Researcher: The target is coenzyme PQQ synthesis protein D (PqqD) from Synechococcales.

Target sequence: MSFQRLMTSSTKRFKQHHHAVCTELDGEVALFQSKTCDYLVLNETGSAIWKVLKAQPTLPEICKHLQDEYEVAPDECKLSVEAWLEAALEKNVIVVVDD

Starting nanobody, numbered sequentially: QVQLVESGGGLVQPGGSLRLSCAASGSLDRILEIGWYRQAPGEQRESVASMVTIDMLYYADSVKGRFTISRDNAKNTVALQMNSLKPEDTAVYYCHAEQLVGEEVVDYWGQGTQVTVSS

A model of the two together, with the target as the first chain:
Amino acid sequence: MSFQRLMTSSTKRFKQHHHAVCTELDGEVALFQSKTCDYLVLNETGSAIWKVLKAQPTLPEICKHLQDEYEVAPDECKLSVEAWLEAALEKNVIVVVDD
Amino acid sequence: QVQLVESGGGLVQPGGSLRLSCAASGSLDRILEIGWYRQAPGEQRESVASMVTIDMLYYADSVKGRFTISRDNAKNTVALQMNSLKPEDTAVYYCHAEQLVGEEVVDYWGQGTQVTVSS
């Protein structure tokens, strides 16, 4: 079974899906995708990624934001953000911005 | 190859708690997702909770607020803390992982551990 991922380009921009309903408590975001009924809980780092998506950033821009706000190694940051974006796309809580 | 071994199942009264553990071994690079499924007699196997990434957790609506998935400090071990257990949680619980091998996703399953919530 073939598996396809978004990792063919680092210039793509991402934004929050308009059907992903967000609730925040104590800095942690919970998401409910109203069409699929998936329920997701984001830890502090995952919530930070979610929030920066309002600026429709690229992957490098997300990583820069996280490195500016948190003590994360650059290579670990890139891998974590890539995995997060792929998971968020699969769960239909974010979308790629069309150019 | 990935091997998954569950532990921690058992019999508990309603309102009680159990902690399941899943130890993963073998070739563990490129694990995409790891988590828990359950299957009650006569029902389809359903996803309960998973680490979609270390920063993003999924929970089935029926367990949200009661179950917590986490990674143990020993690494390669994923736990499911189950609180406020109900008879409806009675099922065989399976650890499940997805690994990217080449361009294909390969699924791995543990043998399952029985959880019974009953007076």
């Amino acid at each position: 079974m073939s598996f396809q991922r978004l990792m063919t380009s680092s210039t793509k921009r991402f934004k929050q899906h308009h059907h992903a309903v967000c609730t925040e408590l104590d800095g942690e975001v919970a998401l409910f995708q109203s069409k699929t009924c998936d329920y997701l809980v984001l830890n502090e780092t995952g919530s930070a990624i979610w929030k920066v998506l309002k600026a429709q950033p690229t992957l490098p821009e997300i990583c820069k934001h996280l490195q500016d706000e948190y003590e994360v190694a650059p290579d670990e940051c890139k891998l974590s953000v890539e995995a997060w974006l792929e998971a968020a796309l699969e769960k239909n809580v974010i979308v790629v911005v069309d150019d | 190859q990935v091997q998954l071994v569950e532990s921690g199942g058992g019999l508990v009264q309603p309102g009680g708690s159990l902690r399941l553990s899943c130890a993963a071994s073998g070739s563990l690079d490129r694990i995409l997702e790891i988590g828990w499924y359950r299957q009650a007699p006569g029902e389809q196997r359903e996803s309960v909770a998973s680490m979609v990434t270390i920063d993003m957790l999924y929970y089935a609506d029926s367990v949200k607020g009661r179950f917590t998935i986490s990674r143990d400090n020993a690494k390669n071990t994923v736990a499911l803390q189950m609180n406020s257990l109900k008879p409806e949680d009675t099922a065989v619980y399976y650890c499940h992982a997805e690994q990217l091998v080449g361009e294909e996703v390969v699924d791995y399953w543990g043998q399952g551990t029985q959880v019974t919530v009953s007076s």

Modeller: Every structure and effect on binding here comes from computational prediction, not measurement.

Researcher: What happens with Leu32Val in CDR1, Tyr58Ile and Tyr59Glu in CDR2, and Glu104Tyr in CDR3?

Modeller: The calculation strongly disfavors them, and no reliable complex emerges. In the starting design, Tyr58 rests against the target's Asp38 and Leu40, and Tyr59 against its Tyr39 and Val41. Losing both rings may strip useful packing, though four simultaneous edits obscure the cause.

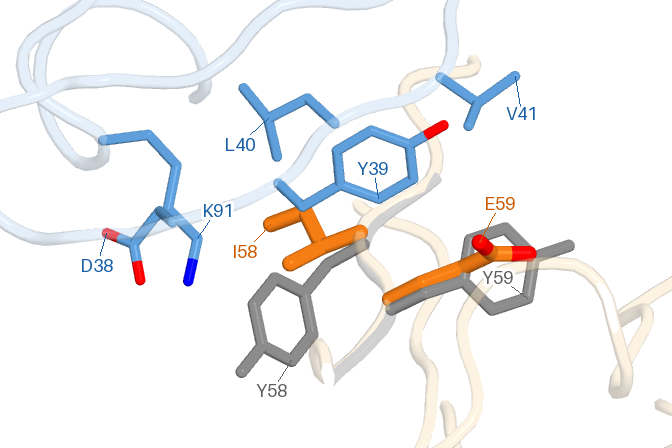
Tyr58Ile and Tyr59Glu overlaid on the earlier pose near target Asp38 to Val41, with old side chains gray, new ones orange and target residues blue. The close-ups each come from a single predicted structure, whose polar contacts are dashed; the description keeps to bonds found in a majority of the models.

Researcher: And Leu32Ile, Ile54Leu and Leu57Thr, with Glu103Pro in CDR3?

Modeller: That is a much poorer predicted binder, with an uncertain placement. Originally Leu32 touches target Phe3, Ile54 grazes target Asn43, and Leu57 hydrogen-bonds to target Val41, backbone to backbone. These contacts don't identify a culprit.

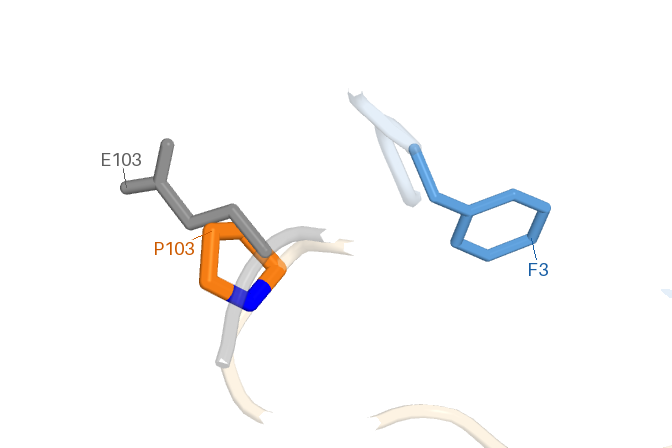
Glu103Pro overlaid on the earlier pose, with target Phe3.

Researcher: What about Glu98Arg alone, in CDR3?

Modeller: It is strongly favored by the calculation and becomes the incumbent, the design subsequent edits build on. Glu98 has no stable partner, whereas arginine forms a salt bridge with Glu90 on a target helix. Complementary charge plausibly outweighs the loss of Leu32's contact with target Phe3.

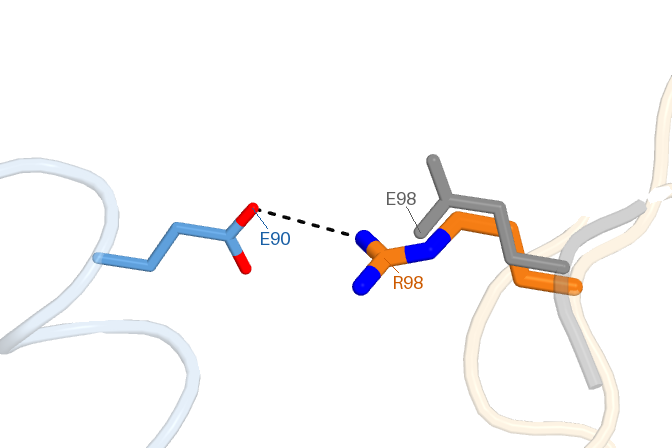
Glu98Arg with target Glu90.

Researcher: Next, Ile54Leu and Asp55Gly in CDR2?

Modeller: The calculation finds them about neutral, so the incumbent stays. The binder shifts, and Leu54 nestles among target Thr45, Ile49, Ser80, Val81 and Trp84. Gly55 keeps the backbone bond to target Asn43 but gives up aspartate's other contacts. Arg98's salt bridge also goes, so gains and losses may cancel.

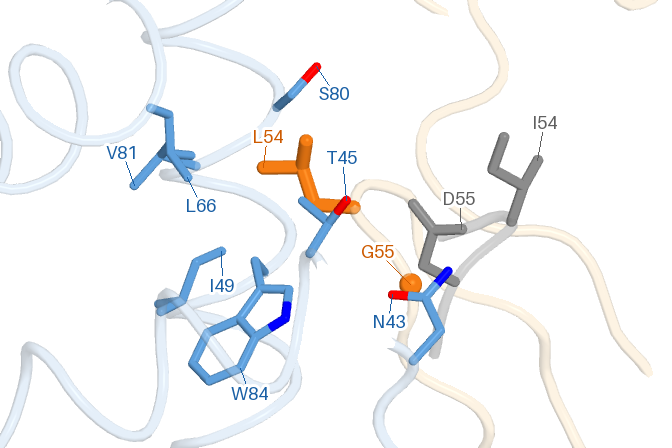
Ile54Leu and Asp55Gly near target Asn43, Ile49 and Trp84, with the old binder laid onto the new pose.

Researcher: Suppose Asp55Gly comes with Val105Thr in CDR3?

Modeller: The result is a far poorer predicted binder. The pose moves, and Thr105 only brushes the target. Aspartate's side-chain contacts vanish again, but Ile54 picks up only target Thr45, perhaps too little compensation. The threonine could also contribute.

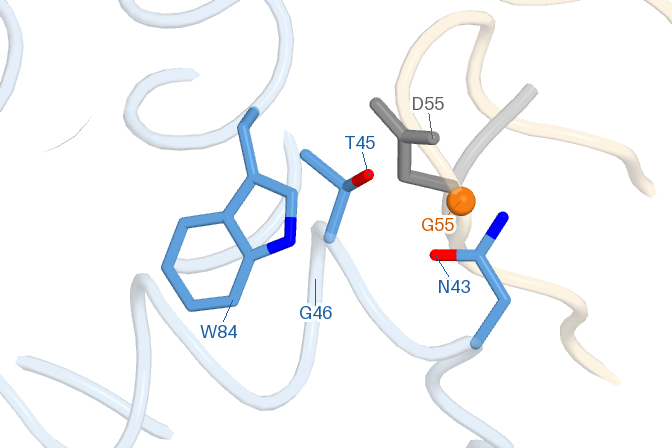
Asp55Gly with target Asn43, Thr45, Gly46 and Trp84.

Researcher: How do Val52Ser, Ile54Val, Leu57Ala and Tyr58Met fare, all in CDR2?

Modeller: They are heavily disfavored by the calculation, leaving no trustworthy pose. Val52 normally lies against target Ala87, and Tyr58 against target Asp38 and Leu40. All four side chains shrink, probably removing too much nonpolar surface.

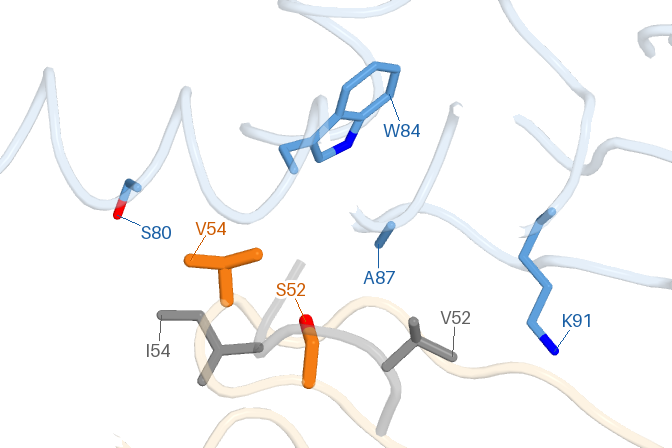
Ile54Val and Val52Ser overlaid on the earlier pose, near target Ser80, Trp84 and Ala87.

Researcher: What of Leu32Thr, Ile54Leu, Asp55Gly and Tyr59Phe together?

Modeller: This is a better predicted binder, and all four edits carry forward. In a shifted pose, Leu54 enters the pocket by target Ile49 and Trp84 and bonds to target Gly46 through the backbone. Thr32 meets target Ala83, Phe59 keeps the backbone bond to target Tyr39, and framework Asp61 reaches target Cys37 and Asp38. The edits at 54 and 55 were neutral as a pair, so Leu32Thr, Tyr59Phe or both seem to tip the balance.

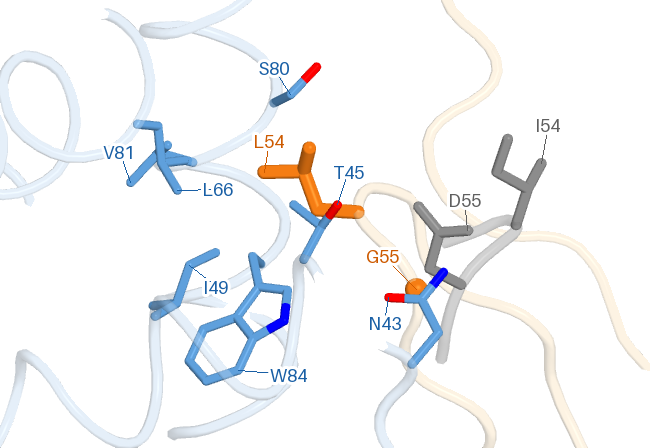
Ile54Leu and Asp55Gly near target Thr45, Val81 and Trp84, with the old binder laid onto the new pose.

Researcher: Then Leu54Phe, Gly55Ala, Met56Phe and Leu57Tyr?

Modeller: The calculation disfavors these sharply and settles on no dependable arrangement. The incumbent's Met56, in CDR2, fits among target Leu40, Leu42, Trp84, Ala87 and Ala88. Rigid rings may crowd both that pocket and Leu54's.

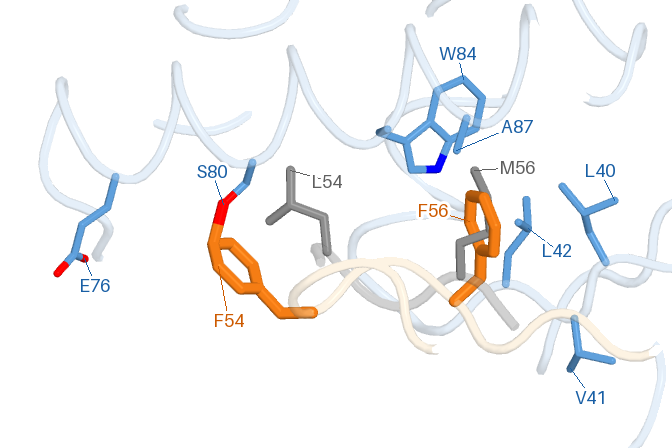
Leu54Phe and Met56Phe near target Leu40, Leu42, Ser80 and Trp84.

Researcher: And Val52Lys, Gly55Asp, Leu57Asn and Phe59Val?

Modeller: They make a much poorer predicted binder, without a credible pose. Lysine puts charge where Val52 meets the nonpolar target Ala87. The other edits alter residues whose backbones pair with target Asn43, Val41 and Tyr39, so any could matter.

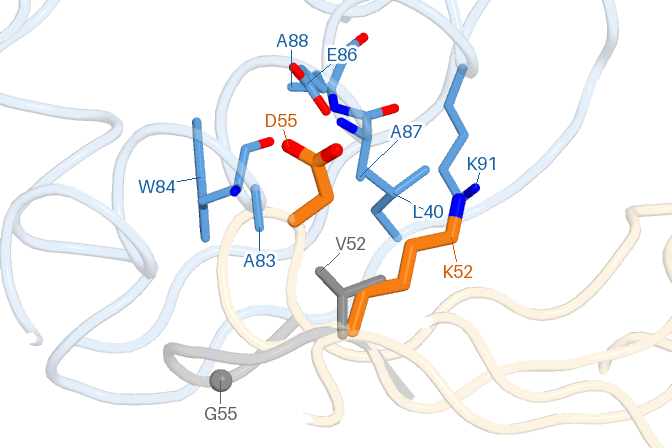
Gly55Asp and Val52Lys overlaid on the earlier pose, near target Trp84 and Ala87.

Researcher: What do Leu54Tyr and Phe59Leu do?

Modeller: The pair is strongly disfavored by the calculation. Tyr54 reaches target Leu66 but loses leucine's packing against target Trp84, while Leu59 preserves the backbone bond. A large, polar-tipped ring may suit the pocket poorly, but the edits aren't separated.

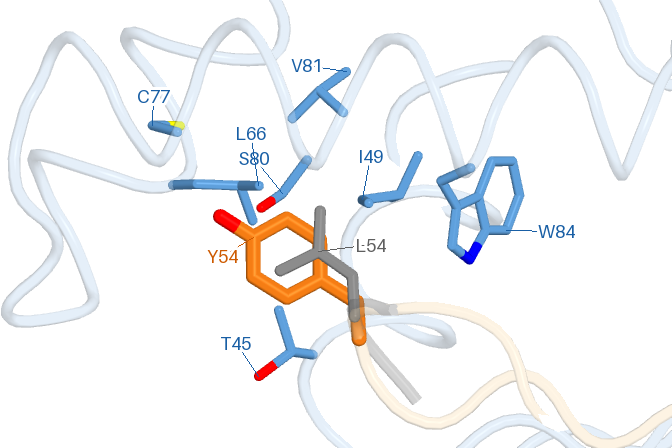
Leu54Tyr with target Ile49, Leu66, Val81 and Trp84.

Researcher: And Leu57Ile by itself?

Modeller: Predicted binding is essentially unchanged, and the edit isn't kept. Both residues make the same backbone bond to target Val41, which presumably cares little about this difference in branching.

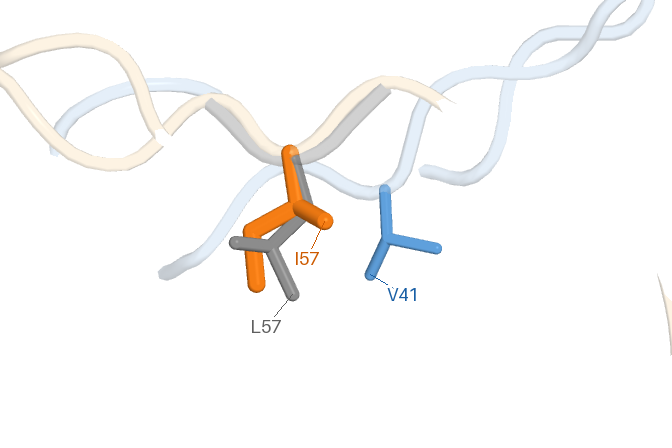
Leu57Ile with target Val41.

Researcher: How about Met56Ile and Tyr58Trp?

Modeller: That gives a far poorer predicted binder, with no convincing docking. Isoleucine may lack the reach and flexibility that Met56 uses in its pocket. Tryptophan also removes the hydroxyl of Tyr58, which hydrogen-bonds to target Asp38 and lies against target Lys91.

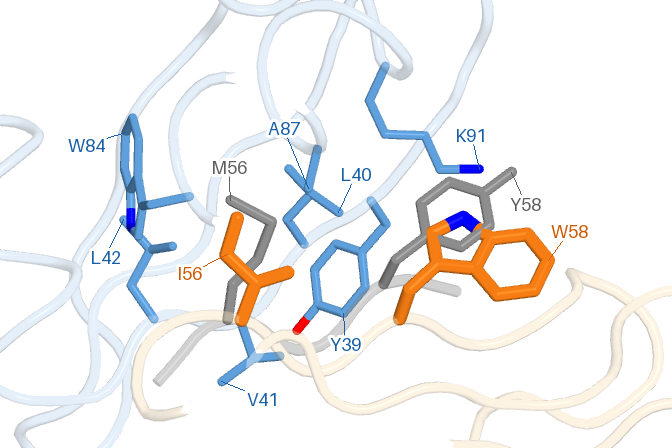
Met56Ile and Tyr58Trp near target Leu40, Leu42, Trp84 and Lys91.

Researcher: Next, Val52Ile, Gly55Asp, Phe59Tyr and Val105Thr?

Modeller: The calculation weighs heavily against them. Ile52 still touches target Ala87, but Thr105 loses valine's contact with target Phe3. Asp55 contacts target Asn43 without glycine's backbone bond, and Leu54 loses target Gly46 and Ile49, suggesting a loop seated less deeply.

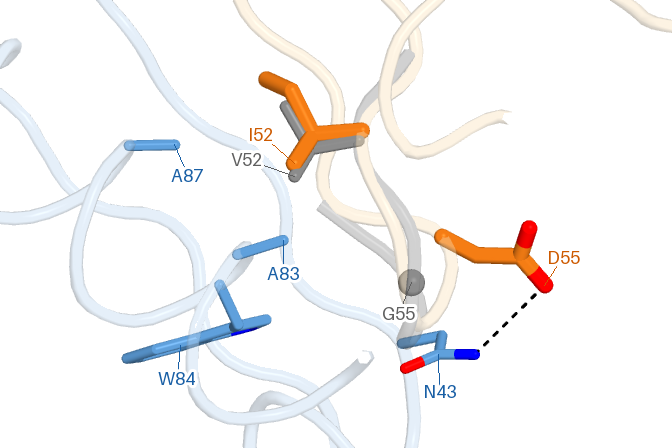
Gly55Asp and Val52Ile near target Asn43 and Ala87.

Researcher: What about Glu33Tyr in CDR1, with Arg98Met?

Modeller: They are strongly disfavored by the calculation, and the pose becomes uncertain. Glu33 sits near the like-charged target Glu90 but pairs with target Lys91, while Arg98 pairs with that glutamate. Neutral replacements can form neither salt bridge, a likely cost.

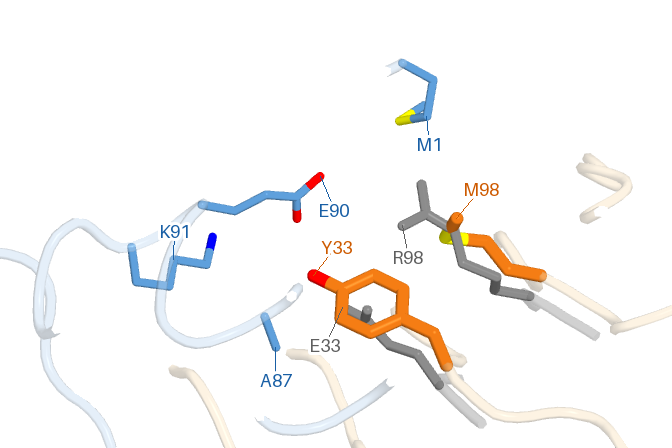
Arg98Met and Glu33Tyr near target Glu90 and Lys91.

Researcher: And Glu33Arg with Leu57Phe?

Modeller: These are favored by the calculation, giving a new incumbent. Arg33 takes over target Glu90 from Arg98, turning a likely repulsion into attraction. Phe57 retains its backbone bond and adds packing against target Val41 and Asn43, and Phe59 also meets that valine. Either edit could account for the gain.

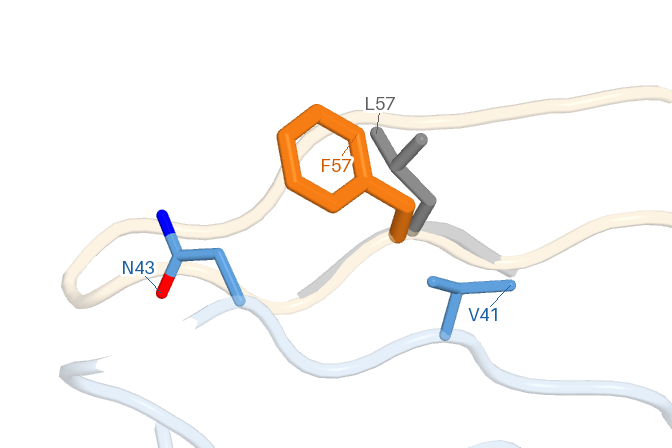
Leu57Phe with target Val41 and Asn43.

Researcher: Then Tyr58Arg and Phe59Trp?

Modeller: A much poorer predicted binder results, with no reliable placement. Arginine might pair with target Asp38, but it brings positive charge near target Lys91. Tryptophan may be too bulky where Phe59 covers target Tyr39 and Val41.

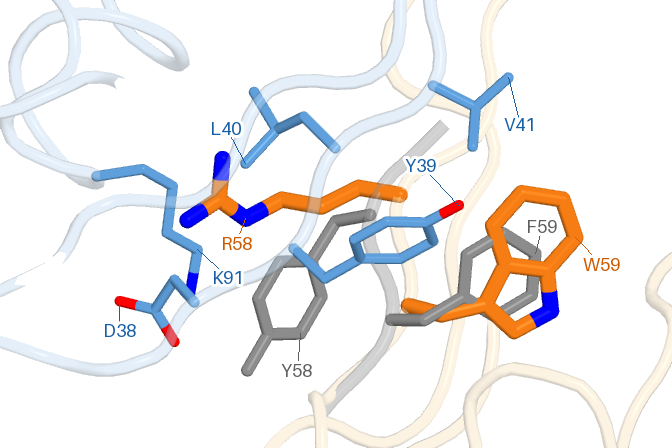
Tyr58Arg and Phe59Trp overlaid on the earlier pose, near target Asp38, Tyr39, Val41 and Lys91.

Researcher: How do Arg33His and Leu54Val compare?

Modeller: The calculation disfavors them by a wide margin, and their contacts are uncertain. Shorter, mostly neutral histidine probably cannot replace the salt bridge to target Glu90, and valine may underfill Leu54's pocket.

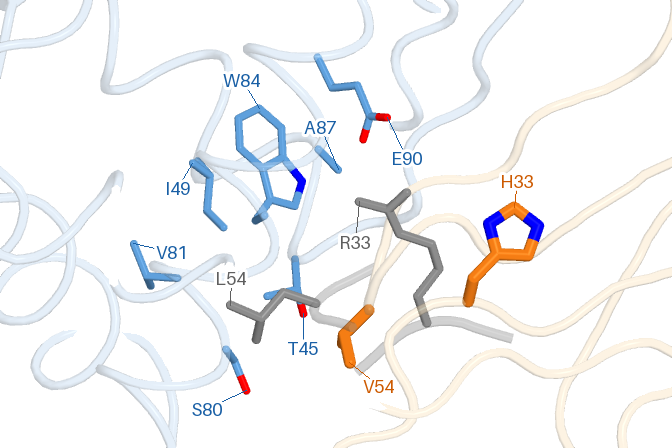
Leu54Val and Arg33His near target Ile49, Trp84 and Glu90.

Researcher: What about Gly55Asp, Phe57Leu, Phe59Tyr and Val105Thr?

Modeller: This too is a far poorer predicted binder. Positions 57 and 59 keep their backbone bonds but lose their packing, and Thr105 scarcely reaches the target. With aspartate beside it, Leu54 again loses target Gly46 and Ile49, hinting that it depends on a neighboring glycine.

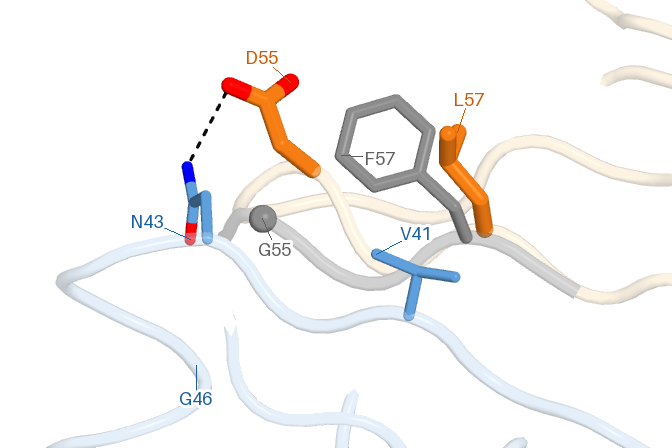
Phe57Leu and Gly55Asp with target Val41, Asn43 and Gly46.

Researcher: And Gly55His with Phe59Leu?

Modeller: They are heavily disfavored by the calculation. His55 keeps the backbone bond to target Asn43, yet Leu54 loses target Thr45 and its hydrogen bonds to target Gly46 and Trp84. Leu59 no longer touches target Val41. A side chain at 55 may distort the loop, though the lost ring could matter too.

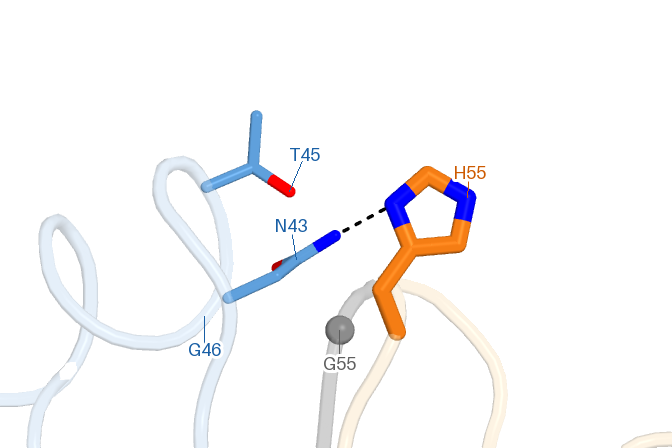
Gly55His with target Asn43, Thr45 and Gly46.

Researcher: Which design comes out best overall?

Modeller: The incumbent carrying Leu32Thr, Glu33Arg, Ile54Leu, Asp55Gly, Leu57Phe, Tyr59Phe and Glu98Arg. It is a far better predicted binder than the start, with a confidently modelled interface.

Final sequence: QVQLVESGGGLVQPGGSLRLSCAASGSLDRITRIGWYRQAPGEQRESVASMVTLGMFYFADSVKGRFTISRDNAKNTVALQMNSLKPEDTAVYYCHARQLVGEEVVDYWGQGTQVTVSS

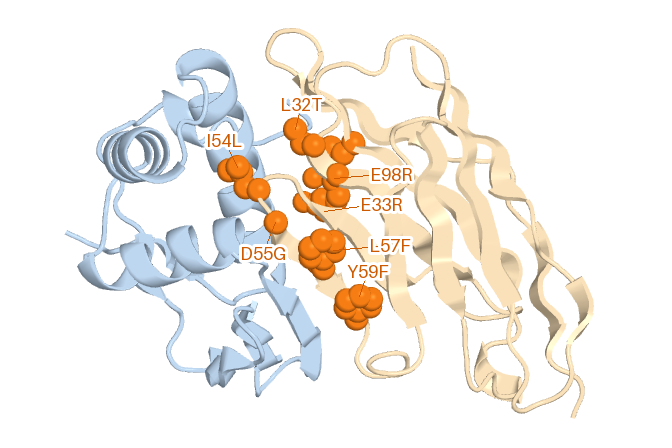
The final complex, with the target pale blue, the binder pale orange and side chains differing from the start as orange spheres.

Researcher: So what does this target want from a binder?

Modeller: The predictions favor a CDR2 whose backbone at 55, 57 and 59 pairs with target Asn43, Val41 and Tyr39. Leu54 and Met56 fill hydrophobic pockets around target Trp84, apparently helped by Gly55. Phenylalanines at 57 and 59 cover the target strand, Tyr58 bonds to target Asp38, and compact Thr32 and Val52 meet target Ala83 and Ala87. Arginines suit the acidic helix, with Arg33 facing target Glu90 and Arg98 finally facing target Glu86.

The predictions argue against rings or valine at 54, a side chain at 55 beside Leu54, replacing Met56 or Tyr58, nonaromatic residues at 59, and leaving target Glu90 without a positive partner. Only Glu98Arg shows a benefit in isolation, so the other preferences are inferences from combined edits.